The binder, an antibody Fv, covered a mostly helical surface on a PIN domain-containing protein from Bacillales. At one side, a short loop led into a helix bearing exposed aromatic rings. Beside it lay an acidic patch, followed by a helix mixing positive and negative charges with a phenylalanine.

Target sequence: MYRKKGRKRLMLDSNLIKQLIKERSELHLNDPKGYDFWERLTELLSANTLETIEFFEACTEQEAYWLSEIFEDISARVNSRDFIECIKRVDRKYPELQLSKDIRVAEDFMDRT

Starting binder: VH: QVQLQESGPGLVKPSETLSLTCTVSGFYFQMYSIHWVRQAPGKGLEWLGDIRRGNRTFYNTPFTSRLTISVDTSKNQFSLKLSSVTAADTAVYYCARGYKDILDHWGQGTLVTVSS VL: EIVLTQSPDFQSVTPKEKVTITCRASQSIDNDLHWYQQKPDQSPKLLIKHASKLESGIPSRFSGSGSGTDFTLTINSLEAEDAATYYCQQDYRVPLTFGQGTKLEIK

Backbone model:
Amino acid sequence: MYRKKGRKRLMLDSNLIKQLIKERSELHLNDPKGYDFWERLTELLSANTLETIEFFEACTEQEAYWLSEIFEDISARVNSRDFIECIKRVDRKYPELQLSKDIRVAEDFMDRT
Amino acid sequence: QVQLQESGPGLVKPSETLSLTCTVSGFYFQMYSIHWVRQAPGKGLEWLGDIRRGNRTFYNTPFTSRLTISVDTSKNQFSLKLSSVTAADTAVYYCARGYKDILDHWGQGTLVTVSS
Amino acid sequence: EIVLTQSPDFQSVTPKEKVTITCRASQSIDNDLHWYQQKPDQSPKLLIKHASKLESGIPSRFSGSGSGTDFTLTINSLEAEDAATYYCQQDYRVPLTFGQGTKLEIK
Repeated sequence: MYRKKGRKRLMLDSNLIKQLIKERSELHLNDPKGYDFWERLTELLSANTLETIEFFEACTEQEAYWLSEIFEDISARVNSRDFIECIKRVDRKYPELQLSKDIRVAEDFMDRT
Repeated sequence: QVQLQESGPGLVKPSETLSLTCTVSGFYFQMYSIHWVRQAPGKGLEWLGDIRRGNRTFYNTPFTSRLTISVDTSKNQFSLKLSSVTAADTAVYYCARGYKDILDHWGQGTLVTVSS
Repeated sequence: EIVLTQSPDFQSVTPKEKVTITCRASQSIDNDLHWYQQKPDQSPKLLIKHASKLESGIPSRFSGSGSGTDFTLTINSLEAEDAATYYCQQDYRVPLTFGQGTKLEIK
């Protein structure tokens, strides 16, 4: 799938997403502000499934590490087998992250309603 | 320090709803899940279900029609409601914190007896 | 649902003996198997995670091994305080399941 060039608001703001990941990475793991970043990242990464897949295909290992925290949140909203297969490819690309459990959880929470 | 504390009535009448609260402290509900596990007198552990961020729950199959797990994040309180109880629901009820579903901290448990 | 079957159900043991408890899964669960100890009138306590990783604060006489379907909890040189019921638990898939338990008593 490819995005149409020049379509307004069809393009995911990857710079904003990368900045939010960076800010999340600077918090202590248990900092309650982490919830605000998760909520906002989930919203941004659930808006357009194809653009989300493109982001994950190009993300760094550190970005994949932090975004694994919201795999289940994205999956529940987008309800997409293509997204699940995408994060499986991320796990294969970065096997040291050991994401297989996080991916199984994300698959279990695909939209059931 | 991580603490979990179950509370609720110790006696519930048959056909009524069992209602328990788990109050937590010493951690923030981010990477963790809260699980409910029960143990009938002299019996083993039975996983009931969990709740995680986004109000996402999973209920063990026998309980899907009777069980509700919820959270009030403003009070650090998790609730269990089990409807239409019978004597078979008499048990000690535990709440536990899960880190990636490993139950690393448990409450002390509360006995609920279902009796007329 | 993944069924965990423990063996034995009950064992009466002498202090300082080596004790072995087994847990068998109805399908492969990789190393997603955890062990808990429950002393009389107490809550369960995590002993071992991921089949073989000792939880912080747990005595080194406890160890775990196995992967796939067959797992073992070992207590080297049993102490009187180890009288308890031991449970295995899998988190490979929901619903989470426990073994039926193994009760150890001291002679």

All structures and binding outcomes here were computed, and none was measured. Binder residues carry H: for the heavy chain or L: for the light chain, while target residues have no prefix. Numbering runs sequentially along each chain and follows no antibody scheme.

As a result of the swap H:R53T in CDR-H2, predicted affinity fell below that of the starting binder. H:Arg53 had rested against Trp38, hydrogen-bonded to the Glu69 backbone and formed a salt bridge with Asp73. The threonine could not be placed reliably, but a short, neutral side chain probably could not span the aromatic and acidic patches.

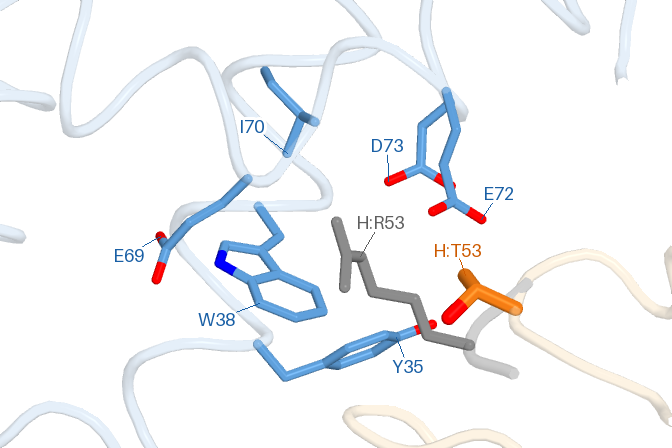
H:R53T near Trp38, Glu69 and Asp73, with the old side chain in gray, the new one in orange and target residues in blue. In every panel, a dashed line is a polar contact in that particular model; only those that persist from model to model count as bonds in the text.

According to the structural model, H:R52L sharply decreased binding. H:Arg52 had paired with Glu72 while lying against Phe109. The leucine's position was uncertain. It might have suited the phenyl ring, but it offered nothing to the glutamate's charge.

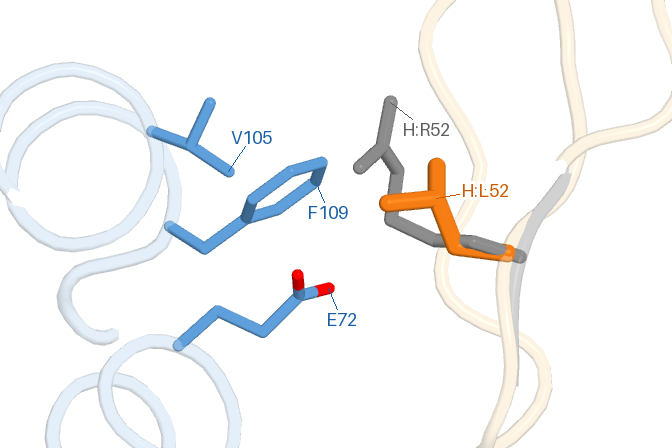
H:R52L laid onto the earlier pose, beside Glu72, Val105 and Phe109.

With H:R53M in place, the binder was predicted to fall far short of the best design so far, still the starting one. No dependable pose emerged. Methionine is long and flexible enough to lie along Trp38, so the loss suggested that arginine's polar bonds to Glu69 and Asp73 mattered beyond its length.

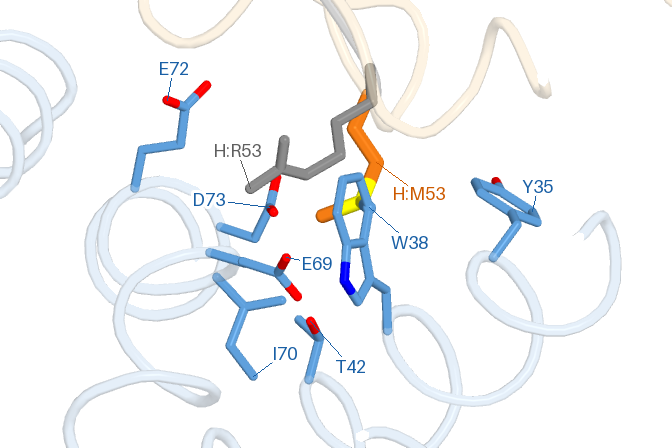
H:R53M with Trp38, Glu69, Glu72 and Asp73 around it.

Computed affinity after the paired swaps H:R56K and L:Y92G was greatly reduced. H:Arg56 had formed a salt bridge with Asp73 and pressed against Ala76 and Phe109. In CDR-L3, L:Tyr92 had met Arg104 through packing and a backbone hydrogen bond. Lysine kept the charge without arginine's broad, flat tip, and glycine removed the ring. Neither had a trustworthy position, and their effects could not be separated.

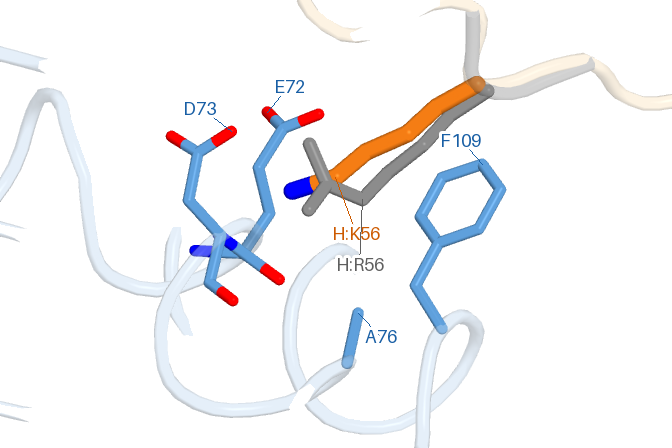
H:R56K superposed on the earlier pose, near Asp73, Ala76 and Phe109.

As a result of H:R56F alone, expected affinity dropped steeply. A phenyl ring could in principle pack against Ala76 and Phe109, but it could not replace the salt bridge to Asp73. That explanation remained an inference, since the ring's placement was unresolved.

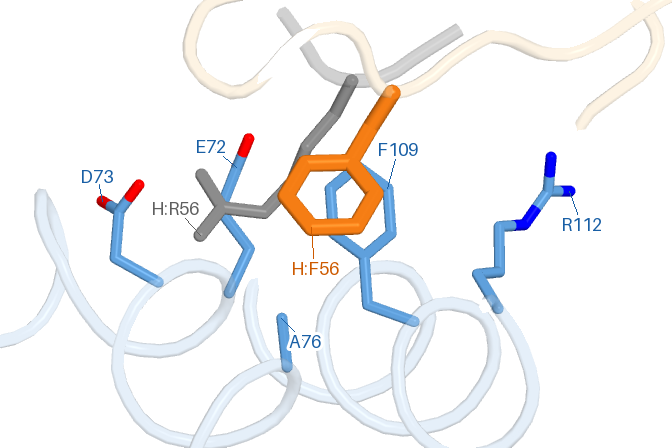
H:R56F alongside Glu72, Asp73, Ala76 and Phe109.

The model indicated that H:Y32I together with H:R52K decreased binding. H:Tyr32, in CDR-H1, had only grazed Asn30, whereas H:Arg52 had engaged Glu72 and Phe109. Lysine may have been an imperfect stand-in despite its charge, but with no reliable pose, the isoleucine could not be excluded as a cause.

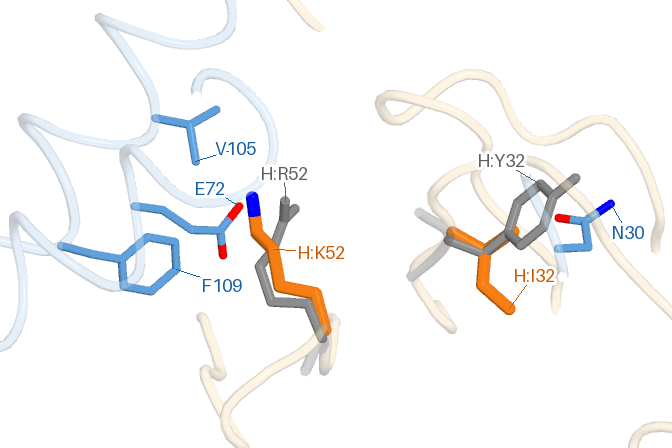
H:R52K and H:Y32I laid onto the earlier pose, with Asn30, Glu72 and Phe109.

With H:R56Y in place, the modelled binder appeared to trail the best design so far by a wide margin. The tyrosine's contacts could not be established. Its hydroxyl did not rescue an aromatic ring here, consistent with Asp73 favoring a positively charged partner.

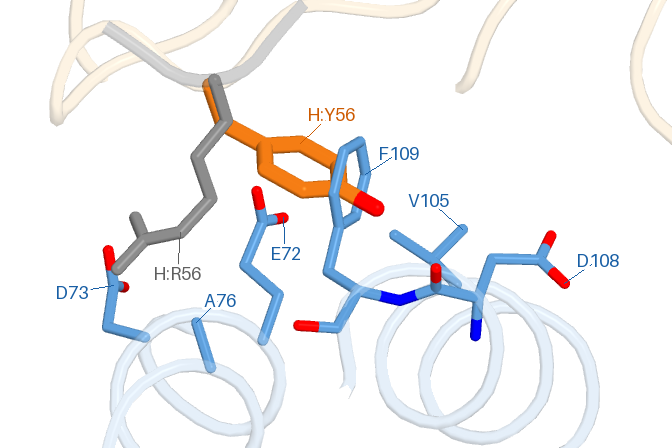
H:R56Y overlaid on the earlier pose, among Asp73, Ala76, Asp108 and Phe109.

Predicted affinity after H:R52N was reduced. Asparagine, whose pose stayed uncertain, lacked the charge for Glu72 and probably the reach for Phe109. It cost less than leucine had, perhaps because a polar amide was easier to accommodate beside an acid.

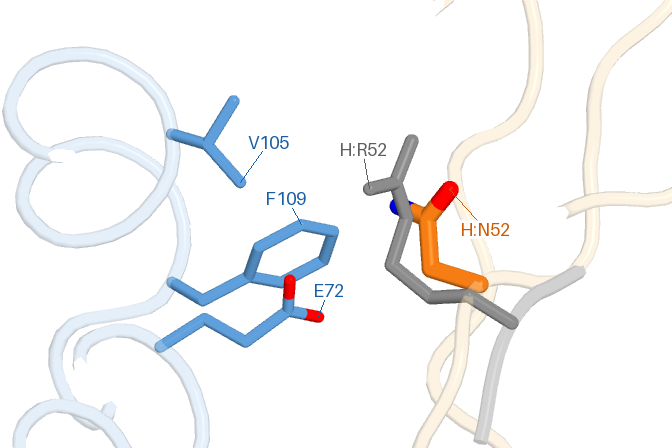
H:R52N placed on the earlier pose, next to Glu72, Val105 and Phe109.

As a result of combining H:Q30Y and H:R53H, computed affinity decreased. H:Gln30 had hydrogen-bonded to the Asp31 backbone and, like H:Arg53, leaned on Trp38. Neither new ring could be located with confidence. A shorter, mostly neutral histidine was unlikely to keep the salt bridge to Asp73, though the tyrosine may have contributed too.

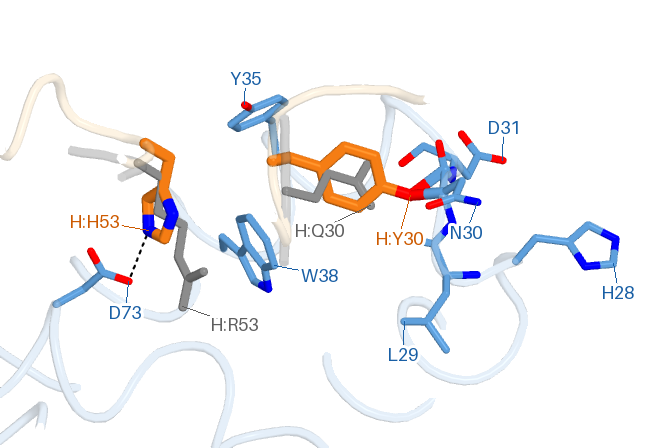
H:Q30Y and H:R53H near Asp31, Tyr35, Trp38 and Asp73.

According to the structural model, H:Q30H left binding essentially unaffected. Histidine kept the contact with Trp38 and traded the Asp31 hydrogen bond for packing against Asn30. Elsewhere, H:Thr57 and H:Phe58 reached Arg112, while H:Met31 lost touch with Glu69. These changes seemed to cancel, and the starting binder remained the best design so far.

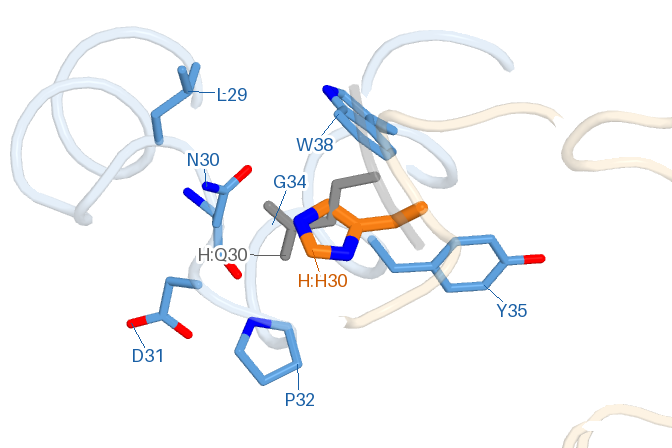
H:Q30H beside Asn30, Asp31 and Trp38.

With H:M31F in place, the binder was predicted to outbind the best design so far. In CDR-H1, H:Met31 had lain against Trp38 and Glu69; the phenylalanine kept Trp38 and met the loop residues Asn30 and Asp31 in place of Glu69. H:Arg53 also gained a salt bridge to Glu72, although H:Gln30 came away from Trp38. A broad, rigid ring plausibly filled the space between loop and tryptophan better than a flexible chain. The swap was carried forward.

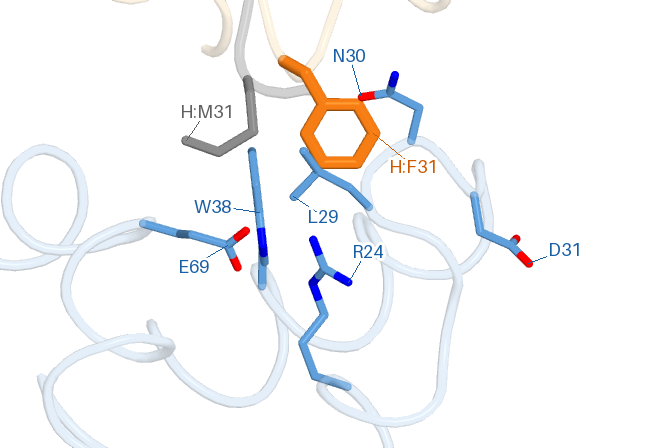
H:M31F among Asn30, Asp31, Trp38 and Glu69.

Modelled affinity after H:F58R was greatly improved. H:Phe58, in CDR-H2, had made no consistent contact with the target. The arginine packed against Asp108 and Phe109 and formed a salt bridge with Asp108, while H:Arg52 settled against Glu72. The new charge also sat near the positive Lys101, but pairing with the aspartate apparently outweighed any repulsion. This swap joined H:M31F in the best design so far.

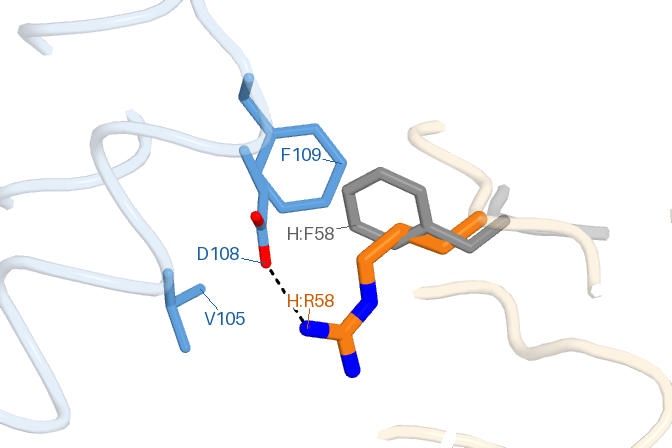
H:F58R with Val105, Asp108 and Phe109.

Following H:Y28H, predicted affinity held about level. In the best design so far, H:Tyr28 of CDR-H1 lay against Pro32 and Tyr35, and the smaller histidine retained only Pro32. A ring against the proline seemed sufficient at this edge of the site. The tyrosine was kept.

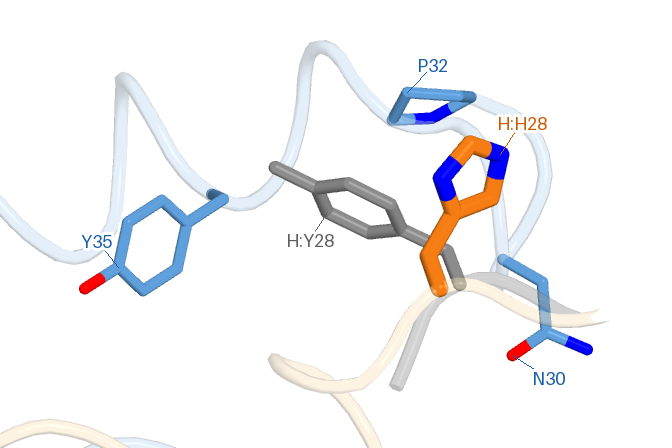
H:Y28H near Asn30, Pro32 and Tyr35.

In the structural model, H:R53N weakened binding severely. By then H:Arg53 lay along Tyr35 and Trp38, bonded to the Glu69 backbone and paired with Glu72 and Asp73. Asparagine held on to Trp38 alone. H:Phe31 also lost Asn30 and Asp31, and H:Arg56 lost a salt bridge to Glu72, suggesting that H:Arg53 helped seat its neighbors. The swap was dropped.

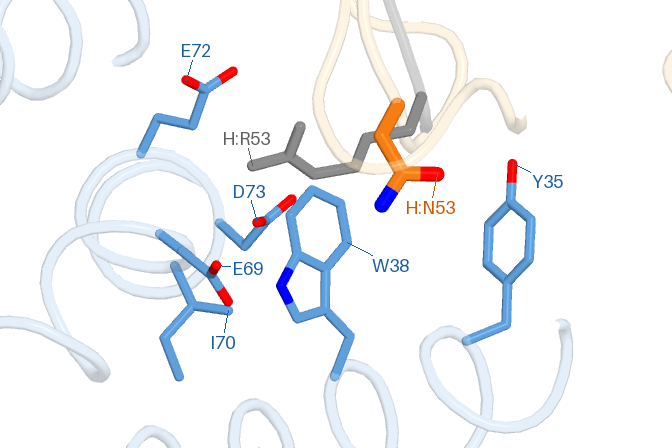
H:R53N surrounded by Tyr35, Trp38, Glu69, Glu72 and Asp73.

With H:Y99G and L:L96F in place, the binder was expected to outbind the best design so far. Position H:99 in CDR-H3 had no lasting target contact as either tyrosine or glycine. In CDR-L3, L:Leu96 had none either, and the phenylalanine merely brushed Lys101. H:Arg58 no longer sat close to Lys101, which may have eased repulsion, but the contacts did not clearly explain the gain or assign it to either swap. Both were carried forward.

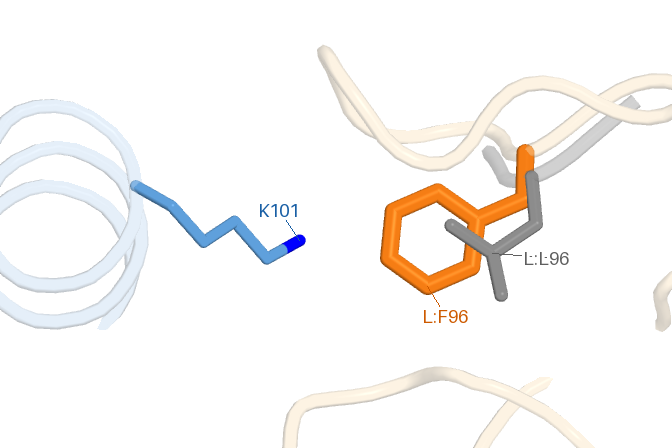
L:L96F beside Lys101.

Computed affinity after H:R56L with H:R58K was much reduced. H:Leu56 packed against Ala76 and Phe109 but gave up the salt bridges to Glu72 and Asp73. H:Lys58 kept Phe109 yet lost Asp108, despite its positive charge. H:Arg52 and H:Arg53 also stopped packing against Glu72, and a new salt bridge from L:Arg93 to Glu107 did not compensate. Lost charge pairing was the likely cause, though each swap's share was unknown. Neither was kept.

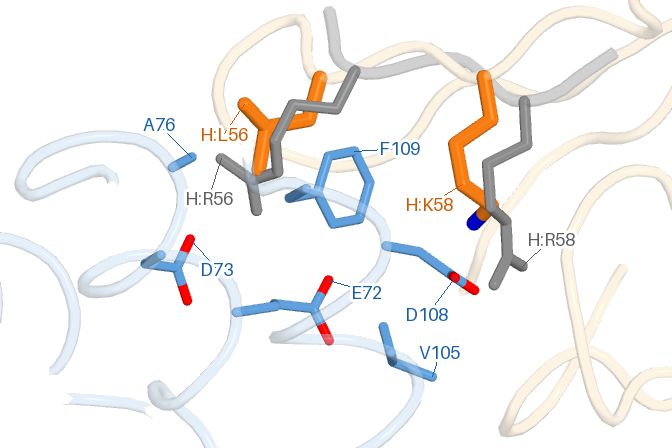
H:R56L and H:R58K facing Glu72, Asp73, Ala76, Asp108 and Phe109.

As a result of H:T57E and L:F96N together, predicted affinity decreased. H:Thr57 had just skimmed Phe109, while the glutamate made a backbone hydrogen bond with Arg112. L:Asn96 lost the ring's light touch on Lys101. Packing of H:Asp101 against Lys101 and H:Arg52 against Glu72 also disappeared, although H:Arg53 gained packing against Asp73. An added acid near an acidic surface or the loss of bulk near Lys101 could each have been responsible, and both swaps were set aside.

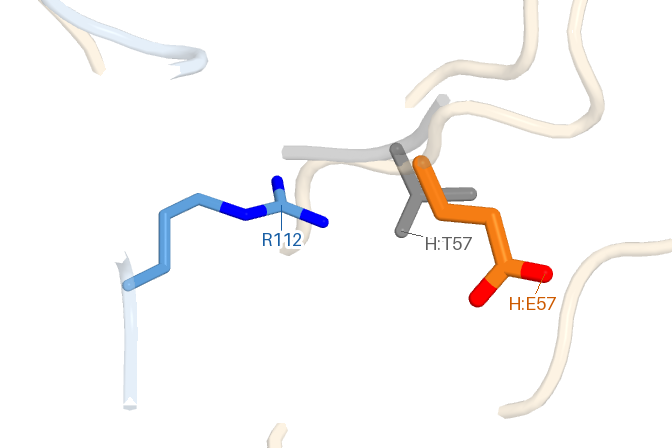
H:T57E next to Arg112.

According to the model, H:K100H left binding about the same. H:Lys100, in CDR-H3, had formed a salt bridge with Asp102, whereas histidine made only glancing contact with Lys101 and Asp102. That bridge seemed to add little, as can happen when water competes for the charges. The lysine stayed.

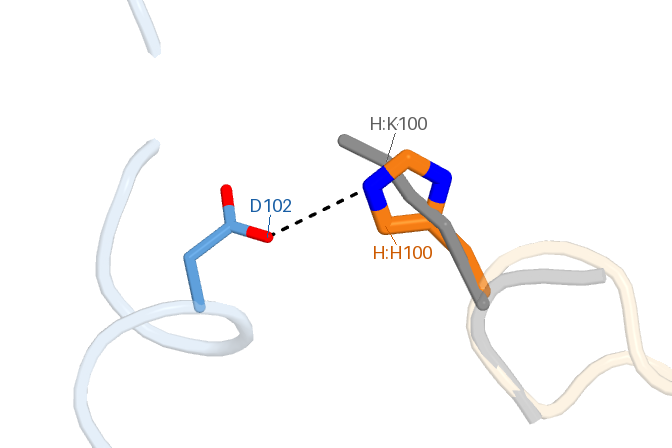
H:K100H near Asp102.

The best design overall carried H:M31F, H:F58R, H:Y99G and L:L96F. It was predicted to bind far better than the starting binder, and its interface was modelled with confidence.

Final binder: VH: QVQLQESGPGLVKPSETLSLTCTVSGFYFQFYSIHWVRQAPGKGLEWLGDIRRGNRTRYNTPFTSRLTISVDTSKNQFSLKLSSVTAADTAVYYCARGGKDILDHWGQGTLVTVSS VL: EIVLTQSPDFQSVTPKEKVTITCRASQSIDNDLHWYQQKPDQSPKLLIKHASKLESGIPSRFSGSGSGTDFTLTINSLEAEDAATYYCQQDYRVPFTFGQGTKLEIK

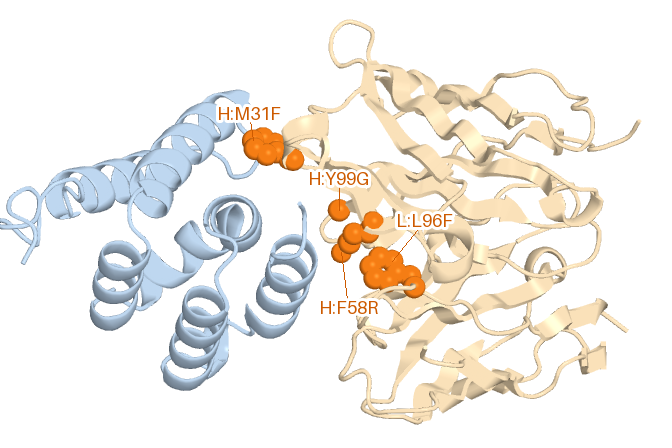
The whole final complex, with the target in pale blue, the binder in pale orange and the side chains that differ from the start as orange spheres.

Above all, the predictions favored a cluster of CDR-H2 arginines facing the target's acids: H:Arg52 at Glu72, H:Arg53 and H:Arg56 at Glu72 and Asp73, and H:Arg58 at Asp108. Each also lay against an aromatic residue, Tyr35 and Trp38 for H:Arg53 and Phe109 for the others, so this surface appeared to want side chains offering charge, reach and packing together. At H:31, a phenyl ring was favored between the Asn30 loop and Trp38. Glycine at H:99 and phenylalanine at L:96 were favored as a pair.

At the other end of the site, H:Asp101 and L:Asp91 paired with Lys101, while L:Asp32 and L:Tyr92 engaged Arg104, though none was varied alone. Histidine was tolerated without predicted gain at H:28, H:30 and H:100. The changes to avoid, on these predictions, were short, hydrophobic or aromatic replacements at H:52, H:53 and H:56. Lysine could not be assumed to substitute for the CDR-H2 arginines either: it appeared there only alongside other swaps, but each such design was predicted to bind more weakly.